Client: The target is a beta-galactosidase from Rubinisphaera, possibly a single domain of it, and the binder is a nanobody.

Target: MTDSNVHRIRLAGPWEFSGVFEPVFPLHICEEWRRIKLPATWQECSEGESGCAFFRRSFNKPTNLTNETIRLVIPATRCTGEVRLNEEVLGAVTGDEPQQFLIAELQPRNLLTIRLYGRMEDQPAGLSTPVVLELVDHE

Starting nanobody: QVQLVETGGGLVQPGGSLRLSCTASGFTSIFLLLTWYRQAPGKQRELVAVIISEDGRTNYTDSVRGRFTISRDNTKNMVYLQMNSLKPEDTAVYYCNVYLNPSWGQGTQVTVSS

The two are predicted to dock like this:
Amino acid sequence: MTDSNVHRIRLAGPWEFSGVFEPVFPLHICEEWRRIKLPATWQECSEGESGCAFFRRSFNKPTNLTNETIRLVIPATRCTGEVRLNEEVLGAVTGDEPQQFLIAELQPRNLLTIRLYGRMEDQPAGLSTPVVLELVDHE
Amino acid sequence: QVQLVETGGGLVQPGGSLRLSCTASGFTSIFLLLTWYRQAPGKQRELVAVIISEDGRTNYTDSVRGRFTISRDNTKNMVYLQMNSLKPEDTAVYYCNVYLNPSWGQGTQVTVSS
């Protein structure tokens, strides 16, 4: 949905991903980041298992900002978790509906991290529609 | 940045017990994969136990299964390792960590000898 006061930037395409899914074995825990393309379903990233998924992406501060309200929008994940920007927690992921997270200040280069915990009994969606940066003009 | 402080190590006889504690500060999420590792002299650090903080599921390396129990207290940002039926081969420096954290604490020494 497009609003004339809102400019939307899709954070689609390449992200980095790391995950630990059922079954969990101590000897097979791999602490490496790999490339993944978002949006992606929980099935695509977890192979249909419950577990912990970590997504991160860098992006540059948009040019020509003035006094826009900046917010991050994520889909209804049906997961629990956390969103972090540049080591600051923006908020918890509750998962029941799409969520918005206000961003007080962007740096020239930003690192966004989304951590999800999905249980298969809750039919997790993951990040199955685009993560969006919204710039809201209030002038 | 996560800061990790391990405590509770010591000298103990074979068959004895110890409880290790880990205080993790600087992390703000309860949705973490928490780990204990150990490193014996001259050996590489090895994974010992893991707990998923969100649902409490655990796993262990075979050499400690049935003897060690990992647990957590999210209200205090604490992770524990209860070690029972200790053997000389359990002698090592024990470290806690969280998944994807490259920084390590000082660890705590466990020595099992008669």

Where is the site?

Consultant: It spans target strands carrying Ser18, Val20, Phe54, Glu82, Arg115 and Tyr117, and a loop including Phe25, Ile29 and Glu31. Numbering is sequential along each chain, rather than by an antibody scheme. All structures and outcomes here are computed, with nothing measured in a lab. Each mutant is compared with the reference, the best design so far.

Client: Take F31L with L33V, in the binder's CDR1. Phe31 touches target Gly81, and Leu33 touches target Val20.

Consultant: The pair is predicted to be advantageous and becomes the reference. Leu31 keeps the Gly81 contact and adds target Arg115, including a backbone hydrogen bond, while Val33 meets target Cys52. Smaller side chains may let the loop settle closer, though neither substitution can be credited alone.

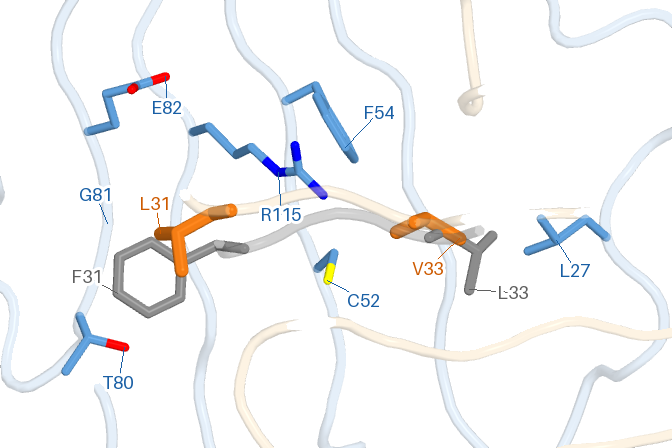
F31L and L33V near target Cys52, Gly81 and Arg115, with old side chains gray, new ones orange and target residues blue. Here and below, any dashes link polar atoms that lie close in one sampled model; a bond that most other predictions lack is treated as absent in the text.

Client: What about L32N with L100K? Leu32 grazes target Arg115. Leu100, in CDR3, lies against target Ser18, Glu31, Trp33 and Phe54, its backbone hydrogen-bonding to Glu31.

Consultant: This mutant is predicted to bind far worse, and no reliable complex emerges. Lysine may be too polar for that aromatic patch, but Asn32 could also be responsible.

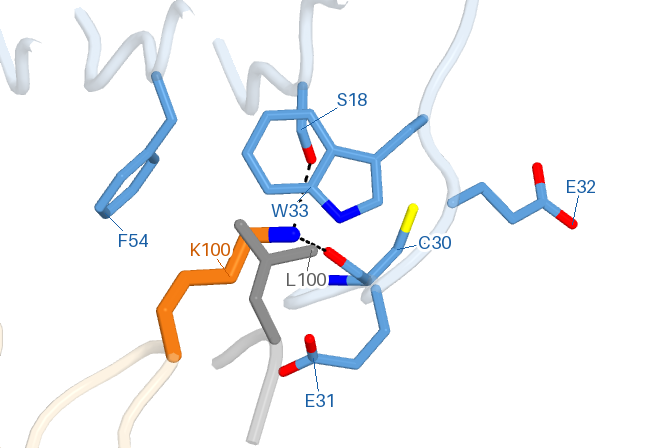
L100K beside target Glu31, Trp33 and Phe54.

Client: And L100Y, at that same patch, with I52V? Ile52, in CDR2, rests on target Tyr117.

Consultant: The prediction is that they are severely damaging. Tyr100 hydrogen-bonds to target Ser18 and the Cys30 backbone but misses Trp33, while Val52 adds target Phe25 and Pro26. The nanobody shifts, and CDR1 loses its hydrogen bonds to target Glu82 and Arg84. The new local contacts seem to come at the expense of the overall fit.

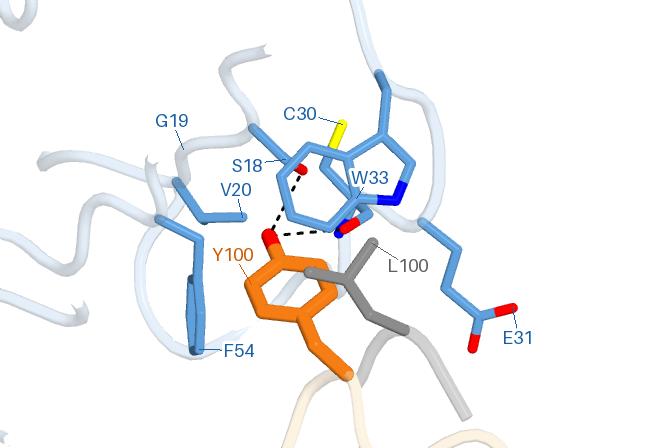
L100Y among target Ser18, Cys30, Trp33 and Phe54.

Client: How do T28P and N59H fare? Thr28 hydrogen-bonds to target Arg84, and Asn59 touches target Phe25.

Consultant: They are predicted to be tolerated, with no real change, so the reference stays. Pro28 leans on Arg84 without the hydrogen bond, and His59 spreads across target Glu22, Val24 and Phe25. Binder Arg57 loses a contact with Glu22, so gains and losses may cancel.

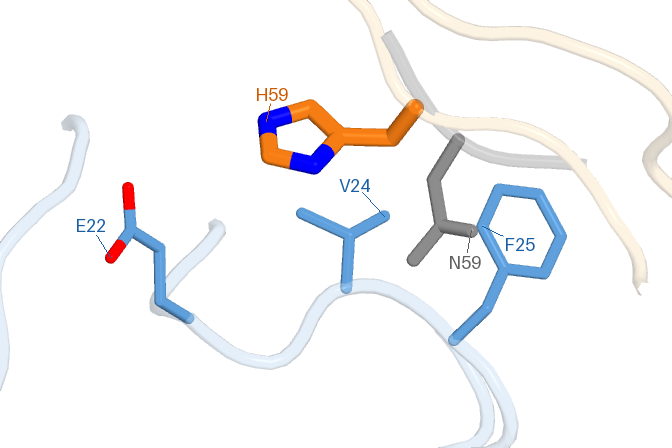
N59H next to target Glu22, Val24 and Phe25.

Client: Consider I30V with V50I. Ile30 only brushes target Glu82, and Val50 sits against target Phe25 and Leu27.

Consultant: Predicted binding is about the same, and neither is kept. Val30 makes a backbone hydrogen bond to Glu82, while Ile50 only skims target Val20 and Val24. Both remain branched and hydrophobic, which may explain the indifference.

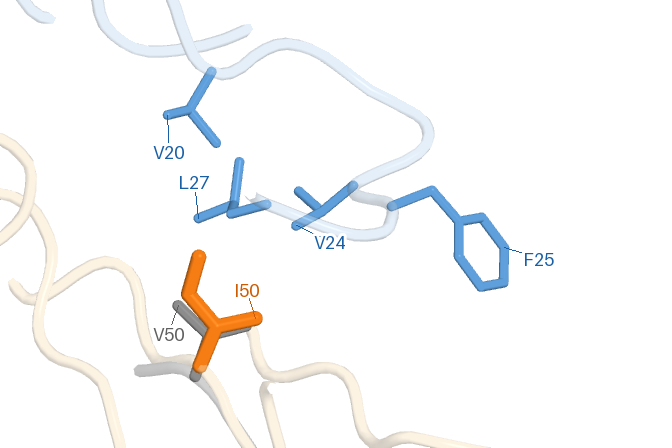
V50I with target Val20, Val24, Phe25 and Leu27.

Client: What does E54I do? In the reference, Glu54 lies against target Tyr117.

Consultant: It is predicted to bind better and is carried forward. Ile54 contacts both Thr80 and Tyr117 of the target, and binder Leu31 now reaches target Leu116 and Tyr117. A hydrocarbon side chain probably suits that ring better than a carboxylate, which is costly to shield from water.

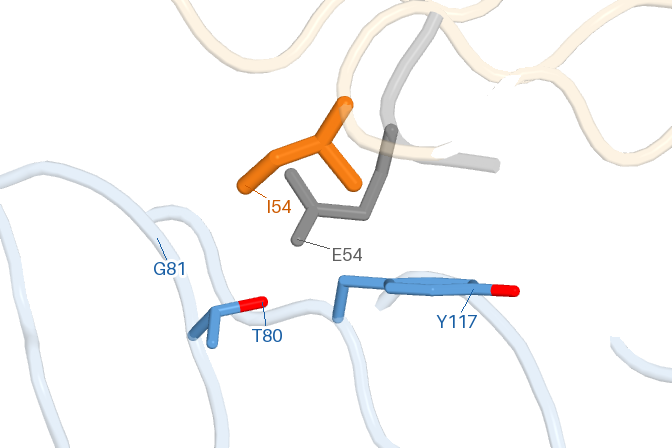
E54I beside target Thr80 and Tyr117.

Client: How about I30F with Y99G? Ile30 now touches target Gly81 and Glu82. Tyr99 contacts target Val20, Ile29, Glu31 and Phe54, and hydrogen-bonds to Ser18 and the Gly19 and Cys30 backbone.

Consultant: The combination is predicted to be very damaging, leaving no trustworthy binding arrangement. Glycine presumably empties a well-filled pocket, although the bulkier Phe30 may contribute.

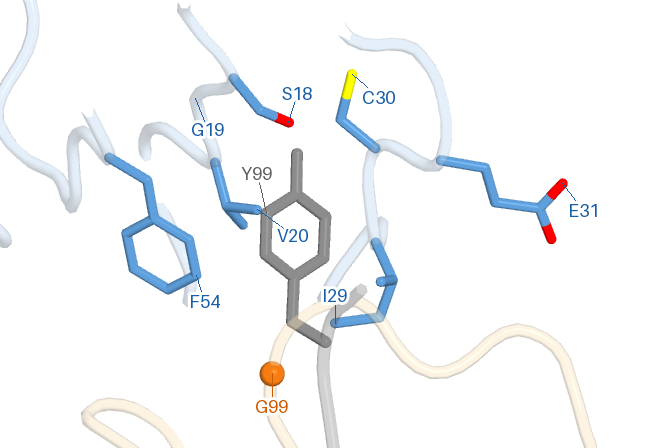
Y99G amid target Ser18, Val20, Ile29, Glu31 and Phe54.

Client: Suppose that pocket gets Y99W, together with I54D, where Ile54 touches target Thr80 and Tyr117.

Consultant: Far worse binding is predicted, and the nanobody cannot be placed with confidence. Tryptophan may be too large, and aspartate brings negative charge back beside Tyr117. Either could be the cause.

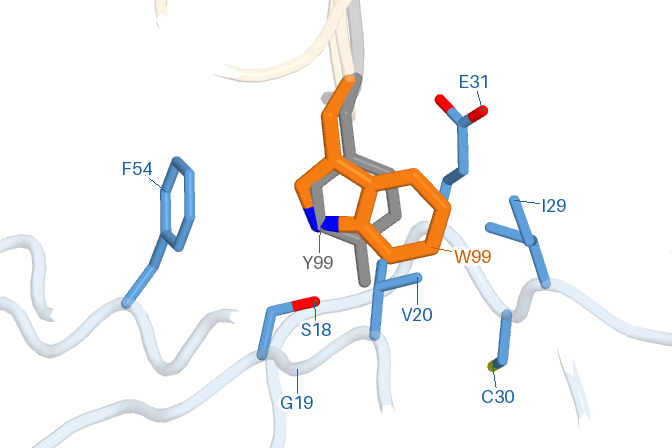
Y99W, overlaid on the reference's pose, with target Ser18, Val20, Ile29 and Phe54.

Client: And Y99H with T58S? Tyr99 fills the pocket as before, and Thr58 has no consistent target contact.

Consultant: This mutant is predicted to be advantageous and takes over as the reference. His99 keeps the contacts with target Val20, Ile29 and Phe54, and hydrogen-bonds to both Ser18 and Glu31. Binder Leu100 also gains target Glu32. A compact ring that can both donate and accept hydrogen bonds seems well matched here. Ser58 stays off the interface, though its share is not isolated.

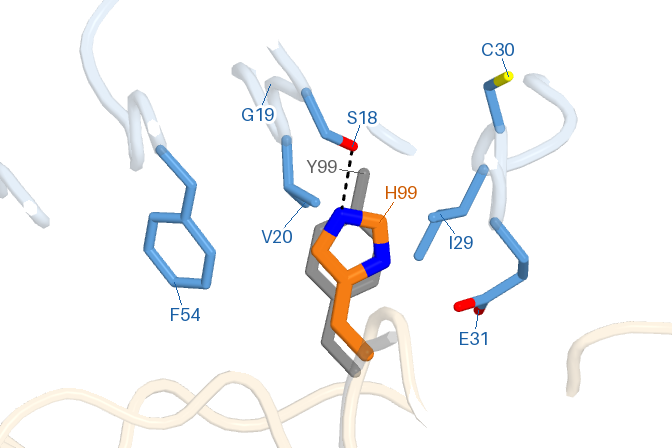
Y99H between target Ser18, Val20, Glu31 and Phe54.

Client: What happens with V50S? Val50 now contacts target Phe25 and Ile29.

Consultant: On its own, it is predicted to be strongly damaging. Ser50 makes no lasting contact, binder Leu47 loses target Ile29, and binder Tyr37 loses its hydrogen bond to target Glu31. A small polar residue apparently cannot hold this greasy stretch of the target loop.

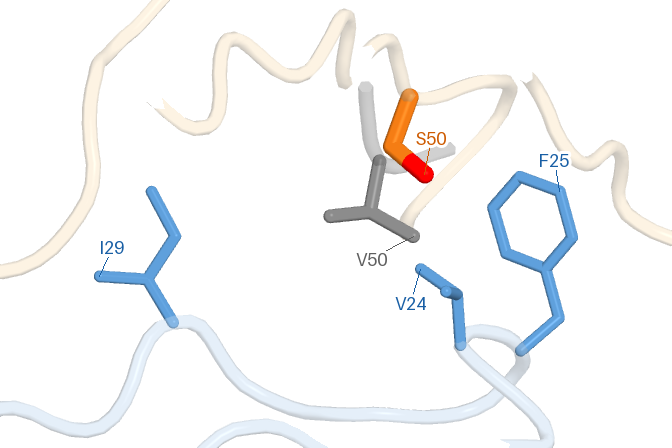
V50S facing target Val24, Phe25 and Ile29.

Client: Take S29V with I52M. Ser29 hydrogen-bonds to target Glu82, and Ile52 touches target Cys52 and Tyr117.

Consultant: Together they are predicted to bind much worse. Val29, lacking a hydroxyl, loses Glu82, and neighboring Ile30 lets go of it too. Met52 leaves Tyr117 and contacts target Val20, Phe25, Gly51 and Cys52. Either lost anchor could account for the drop.

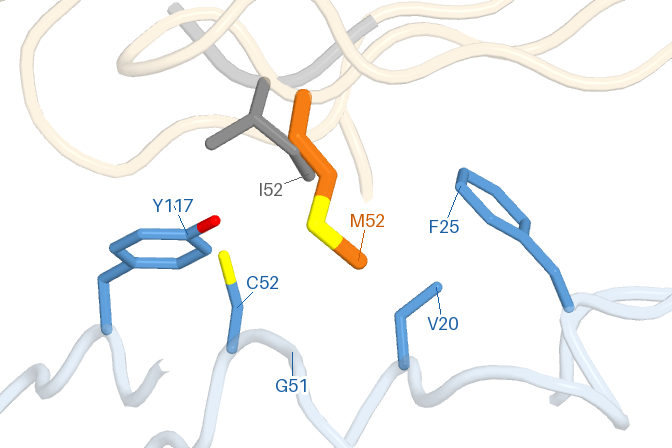
I52M among target Val20, Phe25, Cys52 and Tyr117.

Client: What of V98P with H99Y? Val98 makes slight contact with target Glu31, while His99 hydrogen-bonds to it and to Ser18.

Consultant: The predicted effect is heavily damaging. Tyr99 keeps the Ser18 bond but lacks the one to Glu31, and Pro98 has no stable contact. Since earlier references carry tyrosine here, proline distorting the CDR3 backbone may explain much of the loss.

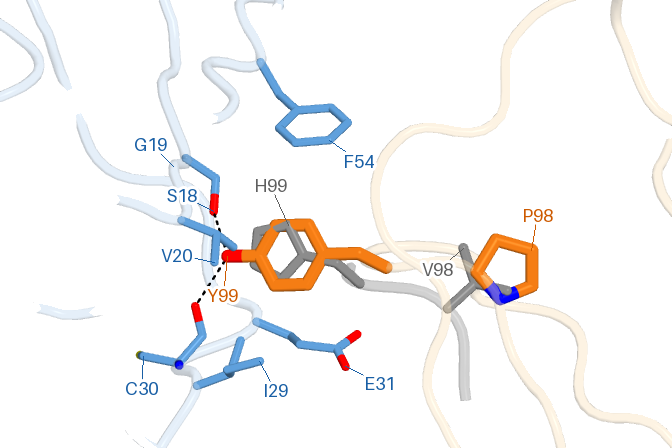
V98P and H99Y near target Ser18, Glu31 and Phe54.

Client: And L31V with L100E? Leu31 touches target Phe54, Arg115, Leu116 and Tyr117. Leu100 lies against target Ser18, Glu31, Glu32, Trp33 and Phe54.

Consultant: This pair is predicted to bind far worse. The shorter Val31 loses Arg115 and Leu116. Glu100 forms a salt bridge with Arg115 but gives up Ser18, Glu31 and Glu32, perhaps repelled by those acidic residues. The blame cannot be divided.

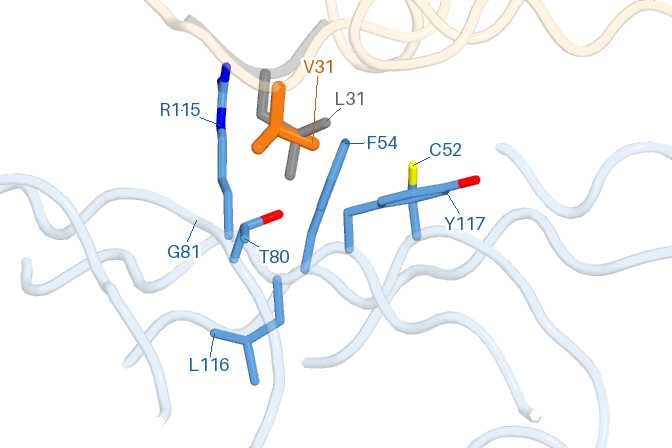
L31V beside target Phe54, Arg115, Leu116 and Tyr117.

Client: How does H99L do alone? His99 has its bonds to target Ser18 and Glu31, and its nonpolar contacts in the pocket.

Consultant: It is predicted to be damaging, though less drastically. Leu99 still touches target Val20, Ile29 and Glu31, but loses Phe54 and the hydrogen bonds. Binder Leu100 also loses its backbone bond to Glu31. Hydrophobic filling alone appears insufficient.

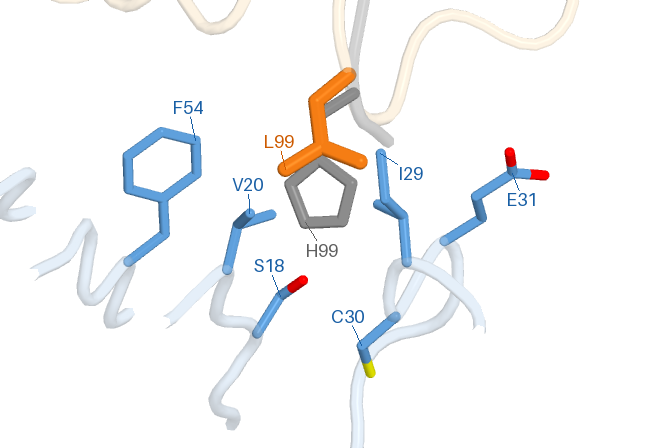
H99L with target Ser18, Val20, Glu31 and Phe54.

Client: What about L32E? Leu32 only grazes target Arg115.

Consultant: The prediction is worse binding. Glu32 forms a salt bridge with Arg115, but binder Ile30 loses target Glu82 and binder Leu31 loses target Phe54. The charge pair may pull CDR1 out of position.

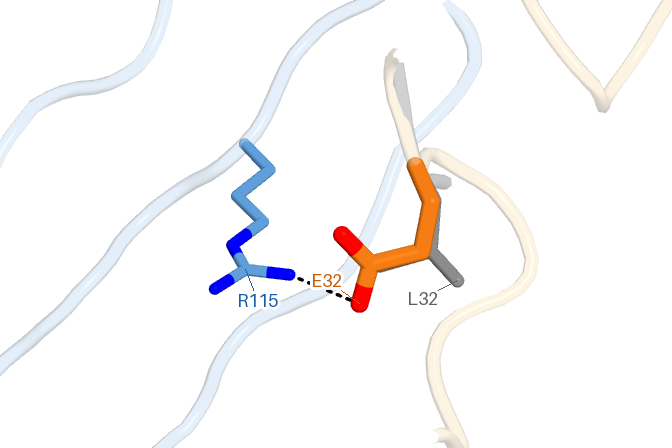
L32E next to target Arg115.

Client: Which design comes out best overall?

Consultant: The one carrying F31L, L33V, E54I, T58S and Y99H. It is predicted to bind far better than the start, with a confidently modelled interface.

Final nanobody: QVQLVETGGGLVQPGGSLRLSCTASGFTSILLVLTWYRQAPGKQRELVAVIISIDGRSNYTDSVRGRFTISRDNTKNMVYLQMNSLKPEDTAVYYCNVHLNPSWGQGTQVTVSS

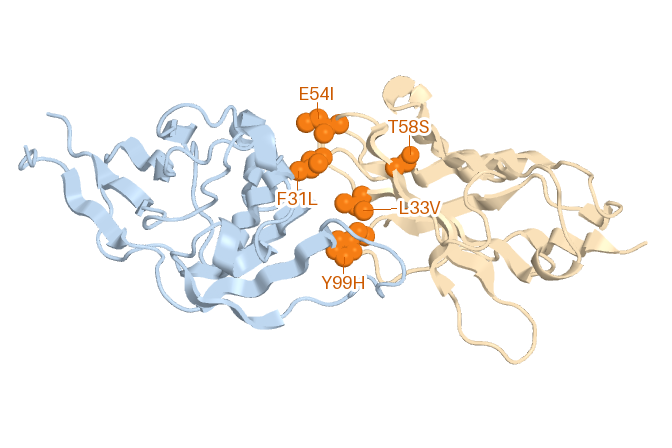
The final complex, with the target pale blue, the binder pale orange and side chains that differ from the start as orange spheres.

Client: So what does this target want from a binder?

Consultant: In CDR3, the predictions favor His99, a compact polar ring bonding to target Ser18 and Glu31, and Leu100 against target Trp33 and Phe54. They favor modest aliphatic side chains across the other loops: Leu31 by target Arg115, Val33 by Cys52, Val50 by Phe25 and Ile29, and Ile52 and Ile54 on Tyr117. Binder Ser29 and the Ile30 backbone hold target Glu82, while binder positions 28 and 59 look more forgiving.

They disfavor serine at 50, leucine at 99 and glutamate at 32 or 54. On the weaker evidence of paired substitutions, they also disfavor charge or bulk at 100, glycine or tryptophan at 99, and proline at 98. Neither salt bridge to target Arg115 comes with a predicted gain, so a new charge pair is a poor trade for contacts already in place.